# Changing a minibinder against a MORN repeat variant

The target is a MORN repeat variant from Methanosarcinaceae.

Target sequence: MADRAILLIAVAASGCGDKDTTTYETEDGQKVQVTTGDEEGWCPVGTSWKTSNPTTGEEVSMVYTGTREVDGIQMCVMEYTSSNPADEVARVEYVFSEDSETFSWKSYYANGTVQSEMTMKDGKMTMIDENGQVTEFDQ

Starting binder sequence: MSIKSFIRFLNKHPLLFIKIMKLNKLSYEEMVKTAYEEAAEIDPEEAEEMKPDIEKFFKMYDEFLKSQ

Backbone model:
């Protein structure tokens, strides 16, 4: 028998306190909190996914934090964080346009230095390592 | 075209984004397989349609990792 565990959604609808937040627990004991923000559409600011492991204290979150304008293009900002010291990347700033043709994915070590950056602009994918070495791909 | 469909899918599905951040240290084949399977749990028809985009994204990433 293969030990493929199919991890189906264990839905525990939270009825306590807040209608726009759903909390559930995975089979391995992690708690997942999904908050739906008030804004709809391509950049639902305030929407978040947060996971926590009560045994280890690890927390991971992904949040739509706001919008900003970059080179005349309206961009959505998502922020990923992880408190797990085994994770190489502690934080990501992810910025993307509505049509998904422009984006920037910038990863940071826990000490705040840049681990890597991936940028899509004008049909060109550029990846930059921690030493500033650039690899470029045409789309 | 290209990787656009996969990026658009990631932008709408933060839990998938989180899972992809945990794929480091996997081979190209394992990264693609895992990303496809996780996307298919969300929307199997779209995952099948964007499978070439998933493959292209991770091929570029794999080439980047090997260039370091």
């Amino acid at each position: 028998m293969a030990d493929r565990a199919i991890l189906l959604i264990a839905v525990a609808a939270s009825g306590c306190g807040d209608k726009d937040t759903t909390t559930y627990e995975t089979e391995d004991g992690q708690k997942v909190q999904v908050t739906t923000g008030d804004e709809e559409g391509w950049c639902p600011v305030g929407t978040s996914w947060k996971t926590s492991n009560p045994t280890t204290g690890e927390e991971v979150s992904m949040v739509y934090t706001g919008t900003r304008e970059v080179d005349g293009i309206q961009m959505c900002v998502m922020e990923y964080t992880s408190s797990n010291p085994a994770d190489e990347v502690a934080r990501v700033e992810y910025v993307f346009s509505e049509d998904s043709e422009t984006f920037s994915w910038k990863s940071y070590y826990a000490n705040g230095t840049v681990q890597s950056e991936m940028t899509m602009k004008d049909g060109k994918m550029t990846m930059i390592d921690e030493n500033g070495q650039v690899t470029e791909f045409d789309q | 075209m290209s990787i656009k469909s996969f990026i658009r899918f990631l932008n709408k599905h933060p839990l998938l984004f989180i899972k992809i951040m945990k794929l480091n240290k996997l081979s190209y084949e394992e990264m693609v397989k895992t990303a496809y399977e996780e996307a298919a749990e969300i929307d199997p028809e779209e995952a099948e349609e964007m499978k070439p985009d998933i493959e292209k994204f991770f091929k570029m990433y794999d080439e980047f990792l090997k260039s370091q």

All structures and binding effects described here were inferred by computation, and none was measured.

Step 1. Under R8I, interaction with the target was predicted to be disfavoured relative to the parent, meaning the best design so far. Arg8, in the binder's first helix, only grazed the target's Ser100, and isoleucine did the same. The contacts did not explain the loss, though trading a charge for a greasy side chain at the rim may have bought nothing. The swap was dropped.

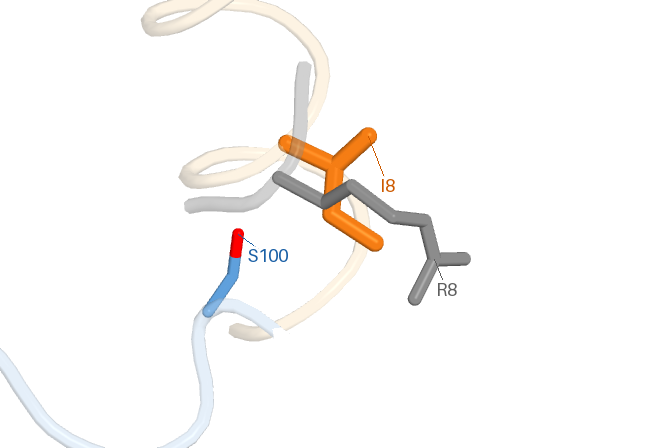
R8I beside the target's Ser100, with the old side chain in gray, the new one in orange and target residues in blue. Only one of the repeated predictions is pictured each time, with dashes for its possible hydrogen bonds; the discussion ignores those that don't recur across predictions.

Step 2. Carrying S2T+I7H, the binder was expected to attach less firmly, so the parent stood. Ile7, in the first helix, had rested against the target's Phe103. Histidine kept that contact, reached Phe96 and Ser100, and hydrogen-bonded to Tyr94, but the binder's Asn11 lost its bond to Ser100. Thr2 gave up serine's faint touch on the target's Gln139. A polar ring may have suited this aromatic patch poorly, though the swaps could not be separated.

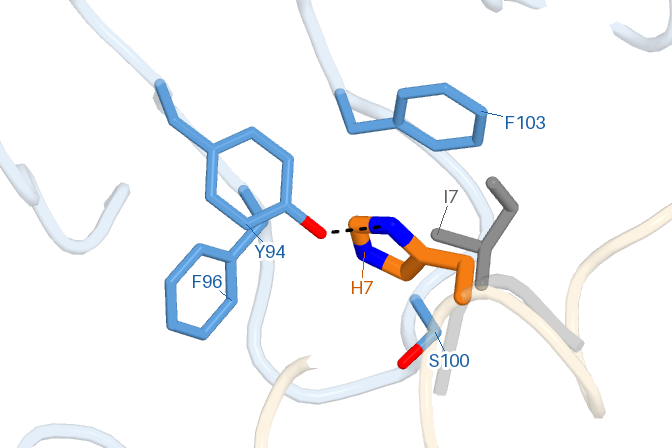
I7H with the target's Tyr94, Phe96, Ser100 and Phe103.

Step 3. When the binder carried F64L, its predicted affinity fell steeply, and the swap was discarded. Phe64, in the fourth helix, had lain across the target's Ser116, Met127, Ile128 and Asp129. With leucine, the complex could not be placed reliably. Leucine is also hydrophobic, so I inferred that the breadth and flatness of the ring mattered on this strand surface.

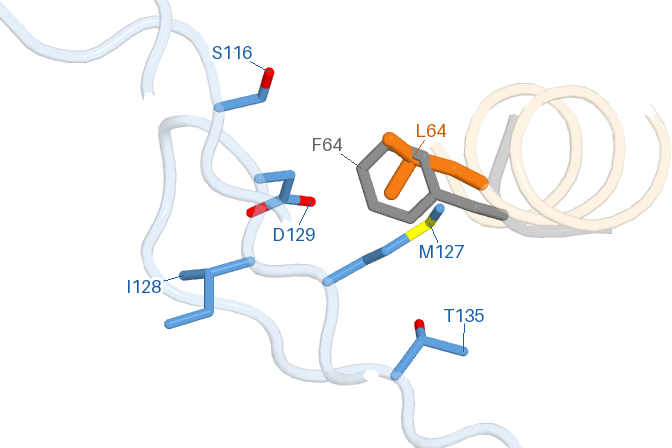
F64L with the target's Ser116, Met127, Ile128, Asp129 and Thr135.

Step 4. With M60L, the computed affinity fell, and methionine stayed. At this position in the fourth helix, both side chains met the target's Met125 and Phe137. The binder's Phe17 and Phe57 even picked up the target's Met78 and Trp105, respectively. The contacts offered no explanation, but an unbranched, flexible chain may have fitted here more comfortably.

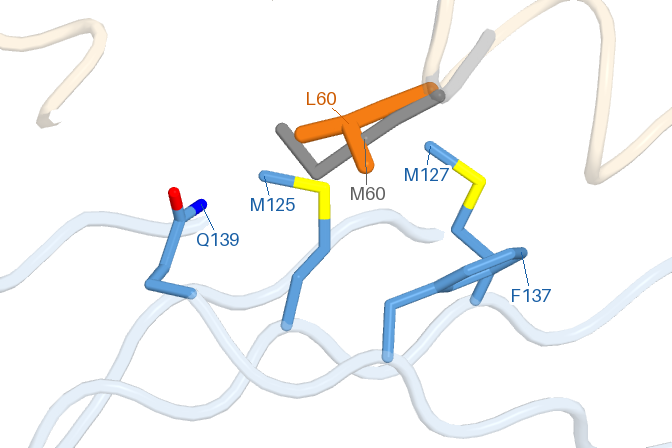
M60L with the target's Met125, Met127, Phe137 and Gln139.

Step 5. There was reason to expect that K4H+F17V made binding weaker, and neither swap was kept. Lys4, in the first helix, had formed a salt bridge with the target's Glu101, whereas histidine, shorter and mostly uncharged, merely brushed Ser100. In the second helix, Phe17 had sat among the target's Met62, Tyr94 and Trp105, and valine no longer reached Tyr94. Either loss could have been responsible.

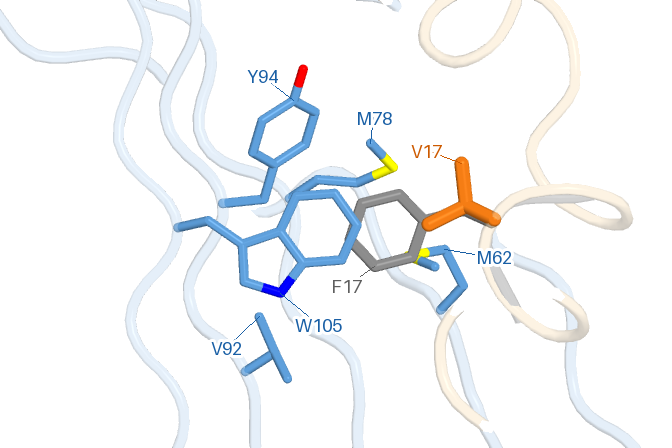
F17V with the target's Met62, Met78, Val92, Tyr94 and Trp105.

Step 6. Under I3M+F64N, the modelled interaction was heavily disfavoured, and the parent was retained. Ile3, in the binder's opening loop, had touched the target's Met120, while Phe64 had covered the stretch from Met127 to Asp129. The variant gave no trustworthy arrangement from which to read new contacts. After step 3, I suspected the small, polar asparagine, without being able to clear Met3.

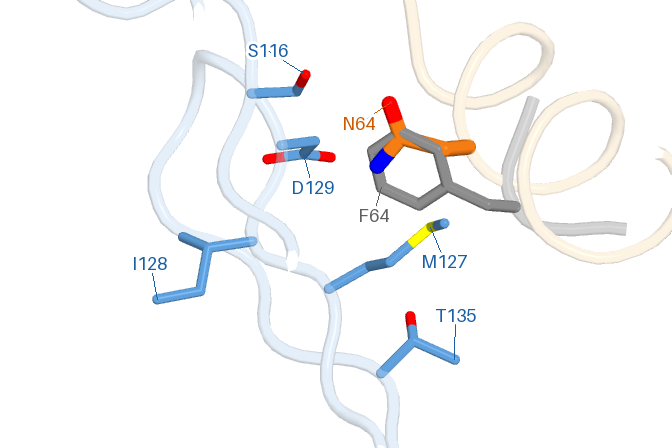
F64N with the target's Ser116, Met127, Ile128, Asp129 and Thr135.

Step 7. Carrying S2Y+I3F, the binder was predicted to hold the target less firmly, and the pair was set aside. Tyr2 only skimmed the target's Gln139, as serine had. Phe3 kept isoleucine's contact with the target's Met120 and added Phe103 and Met125, while the binder's Met21 slipped off the target's Val89. Wider hydrophobic contact from the opening loop did not pay, for reasons the model left unclear.

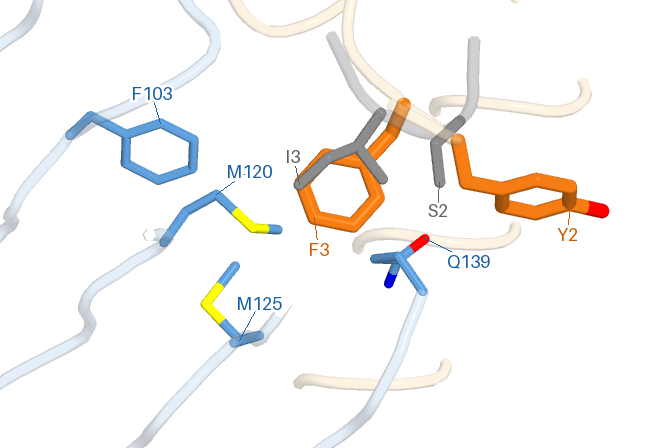
I3F and S2Y with the target's Phe103, Met120, Met125 and Gln139.

Step 8. When the binder carried F17L+K56H, its predicted affinity rose, and this became the parent. Leu17 held all of phenylalanine's partners, the target's Met62, Tyr94 and Trp105, and added Met78. Leucine reaches further than valine and is more pliable than a ring, which may have suited this methionine-lined site. His56, in the fourth helix, stayed as marginal to the target's Gln139 as lysine had been. The binder's Met60 gained Gln139 and its Tyr61 gained the target's Met127, so the benefit could not be assigned to one swap.

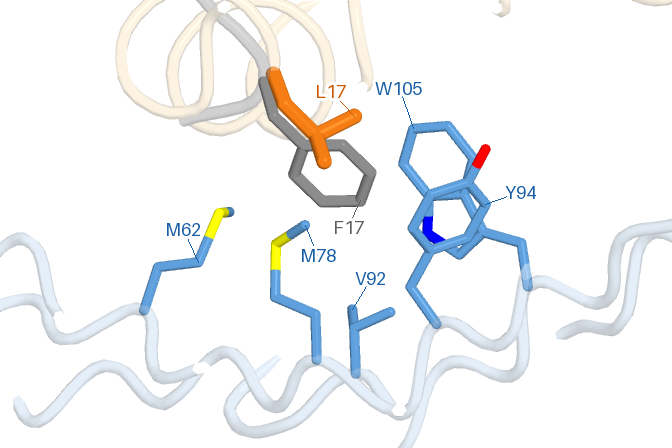
F17L with the target's Met62, Met78, Val92, Tyr94 and Trp105.

Step 9. With R8E+N11A, the computed affinity dropped sharply, and both swaps were rejected. Asn11, in the first helix, had hydrogen-bonded to the target's Tyr94 and Ser100. Alanine kept the backbone bond to Tyr64 and the contact with Phe96, but had no amide to make those other bonds. Glu8 settled against Ser100, bringing negative charge to a target loop that holds Asp99 and Glu101. Lost hydrogen bonds and repulsion were both plausible causes.

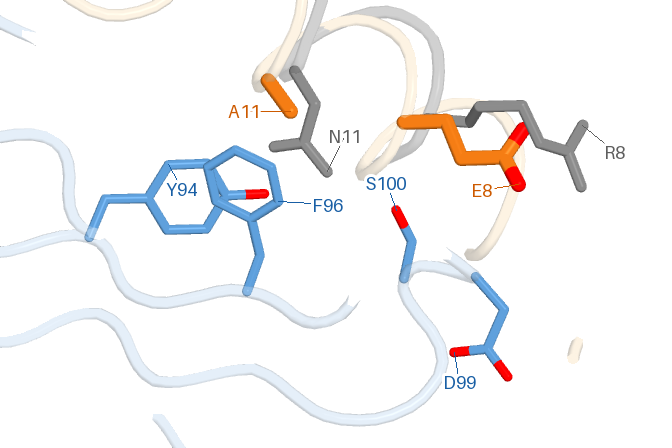
N11A and R8E with the target's Tyr94, Phe96, Asp99 and Ser100.

Step 10. There was reason to expect that P14D+F64Y made binding much weaker, so the parent stood. Pro14, in the second helix, had leaned on the target's Trp49 and Tyr64. Aspartate left Trp49, touched Met62 and hydrogen-bonded to Tyr64, placing a charge on a largely nonpolar surface. The binder's new Tyr64 kept the target's Met127 but lost Ile128 and Asp129. The whole binder shifted, loosening the contacts of its Leu17 and Ile18. Either the charge or the added hydroxyl might have displaced it.

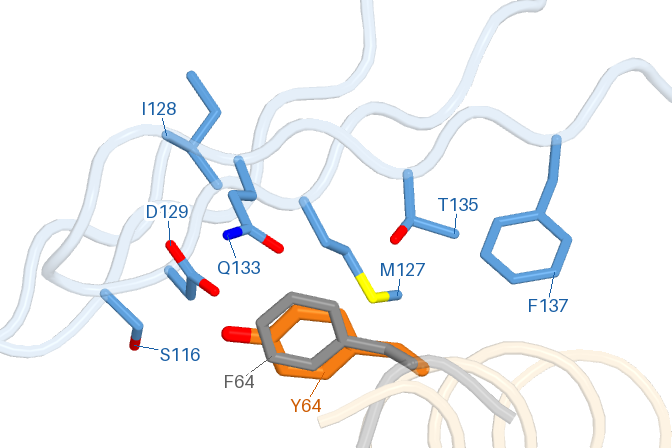
F64Y with the target's Met127, Ile128, Asp129 and neighbouring residues.

Step 11. Under K22H+F64V, interaction was predicted to be strongly disfavoured, and the pair was abandoned. Lys22, in the second helix, had formed a salt bridge with the target's Glu58 in this parent, while histidine only glanced off Glu88 and Val89. Val64 touched the target's Met127, Thr135 and Phe137 but missed Ile128 and Asp129. The result fitted a need for phenylalanine at 64, though the broken salt bridge may have contributed.

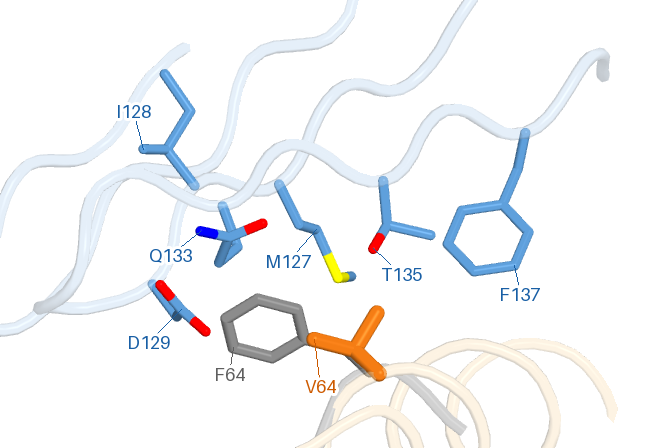
F64V with the target's Met127, Ile128, Asp129, Thr135 and Phe137.

Step 12. Carrying M1S+I3W, the binder was expected to attach less firmly, and the parent was unchanged. Met1 had lain against the target's Met120 and Gln139, whereas serine found no lasting partner. Trp3 kept the target's Met120 but exchanged Phe103 for Met125. As in step 7, a larger ring at position 3 came with a poorer result, although the loss of methionine could equally have explained it.

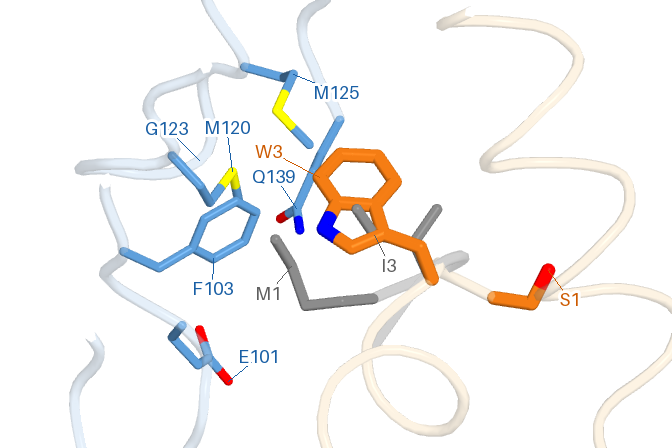
I3W and M1S with the target's Phe103, Met120, Met125 and Gln139.

Step 13. When the binder carried E63V, its predicted affinity held about steady, and the swap was not adopted. Glutamate and valine both rested on the target's Phe137 from the fourth helix, while nonpolar contacts elsewhere came and went. The glutamate's charge apparently mattered little there.

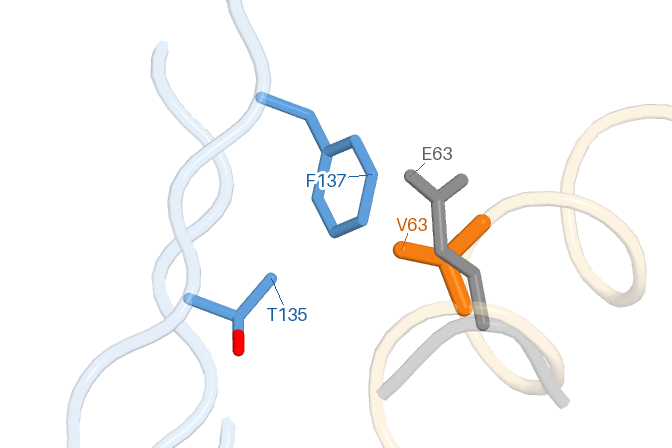
E63V with the target's Thr135 and Phe137.

Step 14. With N24K, the computed affinity stayed roughly where it was, so asparagine remained. Asn24, in the loop after the second helix, had hardly reached the target's Glu88. Lysine might have paired with that acid, but it made no persistent contact with the target.

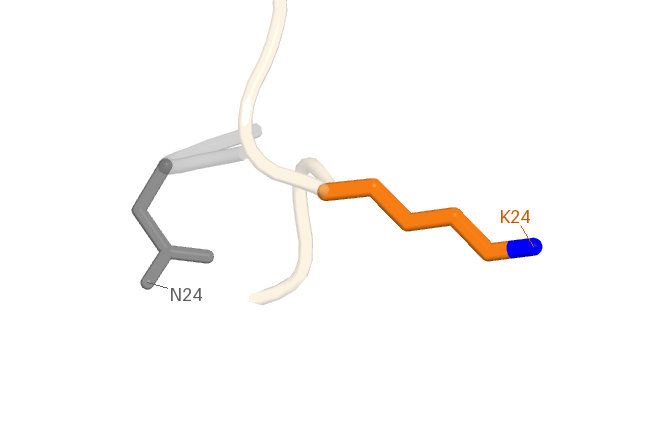
N24K, with the old binder laid onto the new pose and no target residue near enough to draw.

Step 15. There was reason to expect that M21I made binding stronger, and it entered the parent. Met21, in the second helix, had contacted the target's Met62, Tyr80, Val92 and Trp105. Isoleucine let go of Met62 and kept the rest. Since the gain came without new contacts, I inferred that a compact, stiffer side chain fitted between these aromatics better, or gave up less freedom on binding.

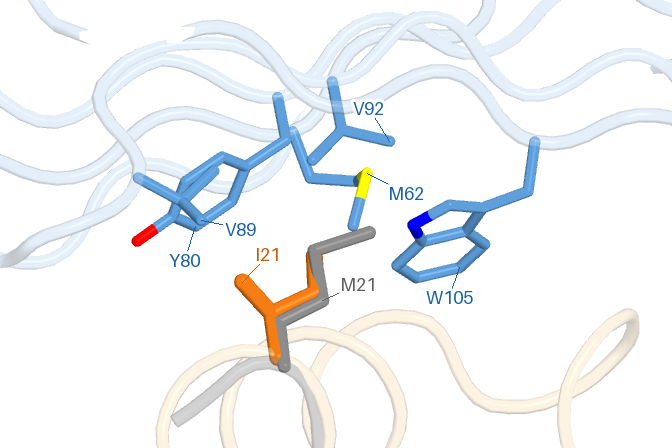
M21I with the target's Met62, Tyr80, Val89, Val92 and Trp105.

Step 16. Under M1I, the modelled interaction was essentially unaffected, and the swap was not carried forward. In this parent, Met1 only brushed the target's Gln139, and isoleucine did likewise. A backbone hydrogen bond appeared between the binder's Ser67 and the target's Gln133, to no evident benefit.

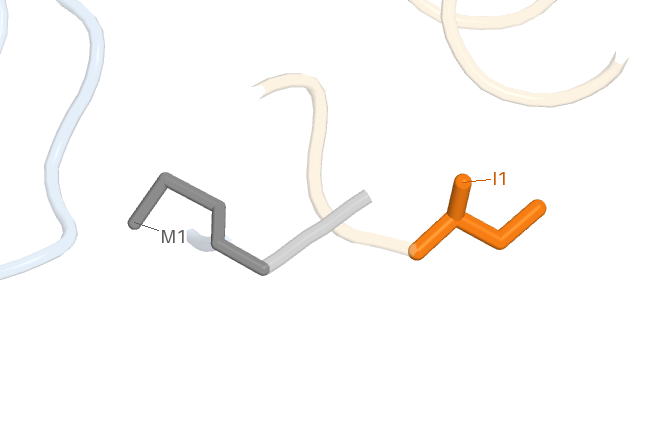
M1I, with the old binder laid onto the new pose and no target residue within drawing range.

Step 17. Carrying L15Q+L23A, the binder was predicted to attach more firmly, and it became the parent. Both swaps lay in the second helix. Gln15 sat against the target's Trp49 as leucine had, and position 23 made no regular target contact before or after. The binder's Lys22 gained the target's Val60, while its Met60 lost Met125. These contacts explained little. Shedding unneeded hydrophobic bulk may have helped the helix settle, but neither swap was tested alone.

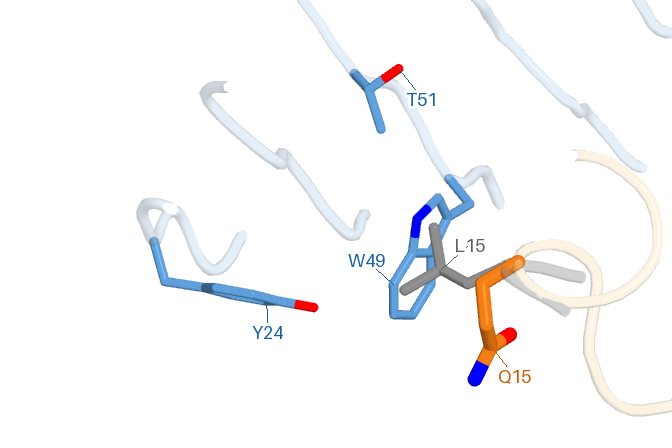
L15Q with the target's Tyr24, Trp49 and Thr51.

Step 18. When the binder carried Q15Y+M60I, its predicted affinity fell, and the pair was dropped. Tyr15 kept the target's Trp49 and added Thr51. Ile60 held the target's Phe137 but lost methionine's contact with Gln139, and the binder's Phe57 came away from the target's Met125. This echoed step 4, where a branched residue at 60 also fared worse, though the tyrosine may have shared the blame.

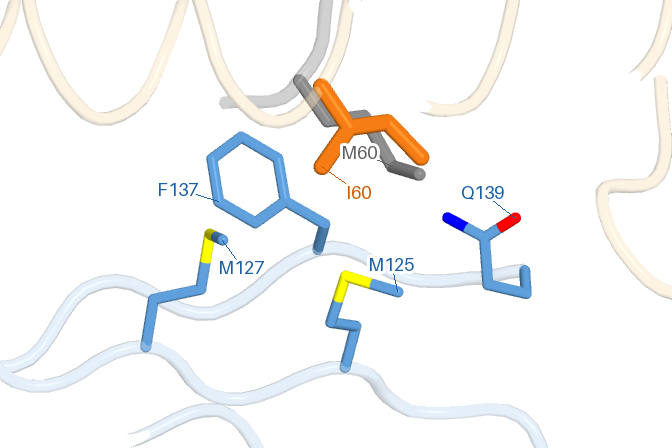
M60I with the target's Met125, Met127, Phe137 and Gln139.

Step 19. With M1L+I7D, the computed affinity fell, and the parent stood. Leu1 grazed the target's Glu101 instead of Gln139. Asp7 kept isoleucine's contact with the target's Phe103 and hydrogen-bonded to Tyr94 and Ser100, but the binder's Asn11 lost its own bond to Tyr94. As in step 2, a polar residue at 7 seemed to compete with Asn11. Taking a carboxylate out of water beside an acidic loop was probably costly too.

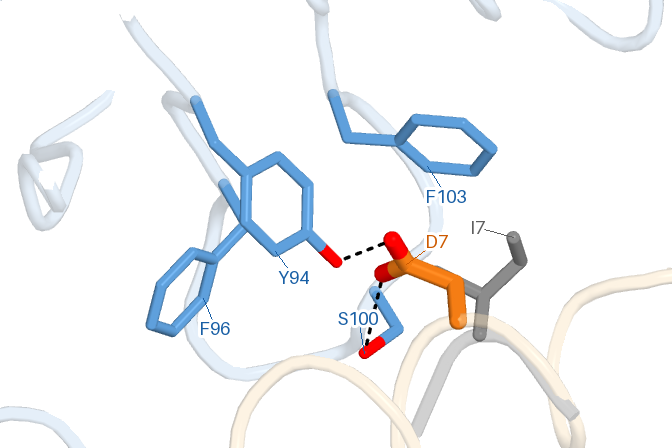
I7D with the target's Tyr94, Phe96, Ser100 and Phe103.

The best design overall came from step 17 and carried L15Q+F17L+M21I+L23A+K56H. It was predicted to bind far better than the starting design, with a confidently modelled interface.

Final binder sequence: MSIKSFIRFLNKHPQLLIKIIKANKLSYEEMVKTAYEEAAEIDPEEAEEMKPDIEHFFKMYDEFLKSQ

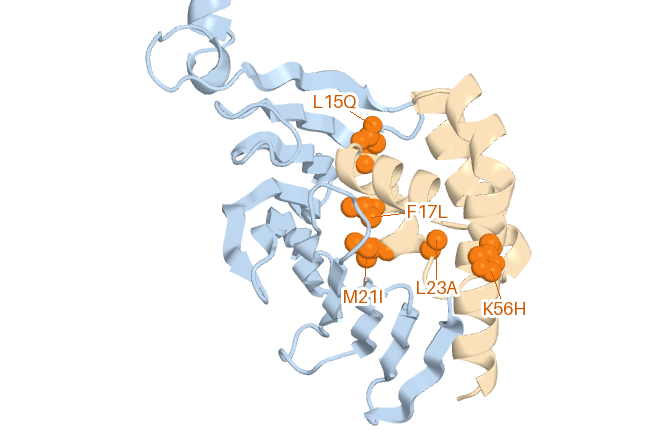
The whole final complex, with the target in pale blue, the binder in pale orange and the side chains that differ from the start as orange spheres.

The predictions favoured a binder that covered the target's aromatic, methionine-rich strands with closely fitting nonpolar side chains. In the second helix, that meant Leu17, Ile18 and Ile21 over the target's Val60, Met62, Met78, Tyr80, Val92, Tyr94 and Trp105, flanked by the binder's Pro14 and, against the target's Trp49, its Gln15. In the fourth helix, they favoured Phe64 over the target's Met127, Ile128 and Asp129, since every design that replaced it fared far worse. Flexible Met60 was preferred beside the target's Phe137, and the untested Phe57 covered Met118 and Met125.

Near the binder's amino end, the predictions favoured keeping Ile3 and Ile7 against the target's Met120 and Phe103, with Asn11 free to hydrogen-bond to Tyr94 and Ser100. At the rim, the binder's Lys4, Lys22 and Lys25 paired with the target's Glu101, Asp87 and Glu88 in the final model. Single swaps at binder positions 1, 24 and 63 made little difference.

The predictions argued against branched residues at binder position 60, isoleucine at 8 and any replacement tried at 64. More tentatively, because these swaps came in pairs, they argued against large rings at 3, polar groups at 7, acids at 8 or 14, and giving up Asn11 or the salt-bridging lysines. Throughout, added contacts were a poor guide, and the predictions appeared to favour side chains that fitted without disturbing their neighbours.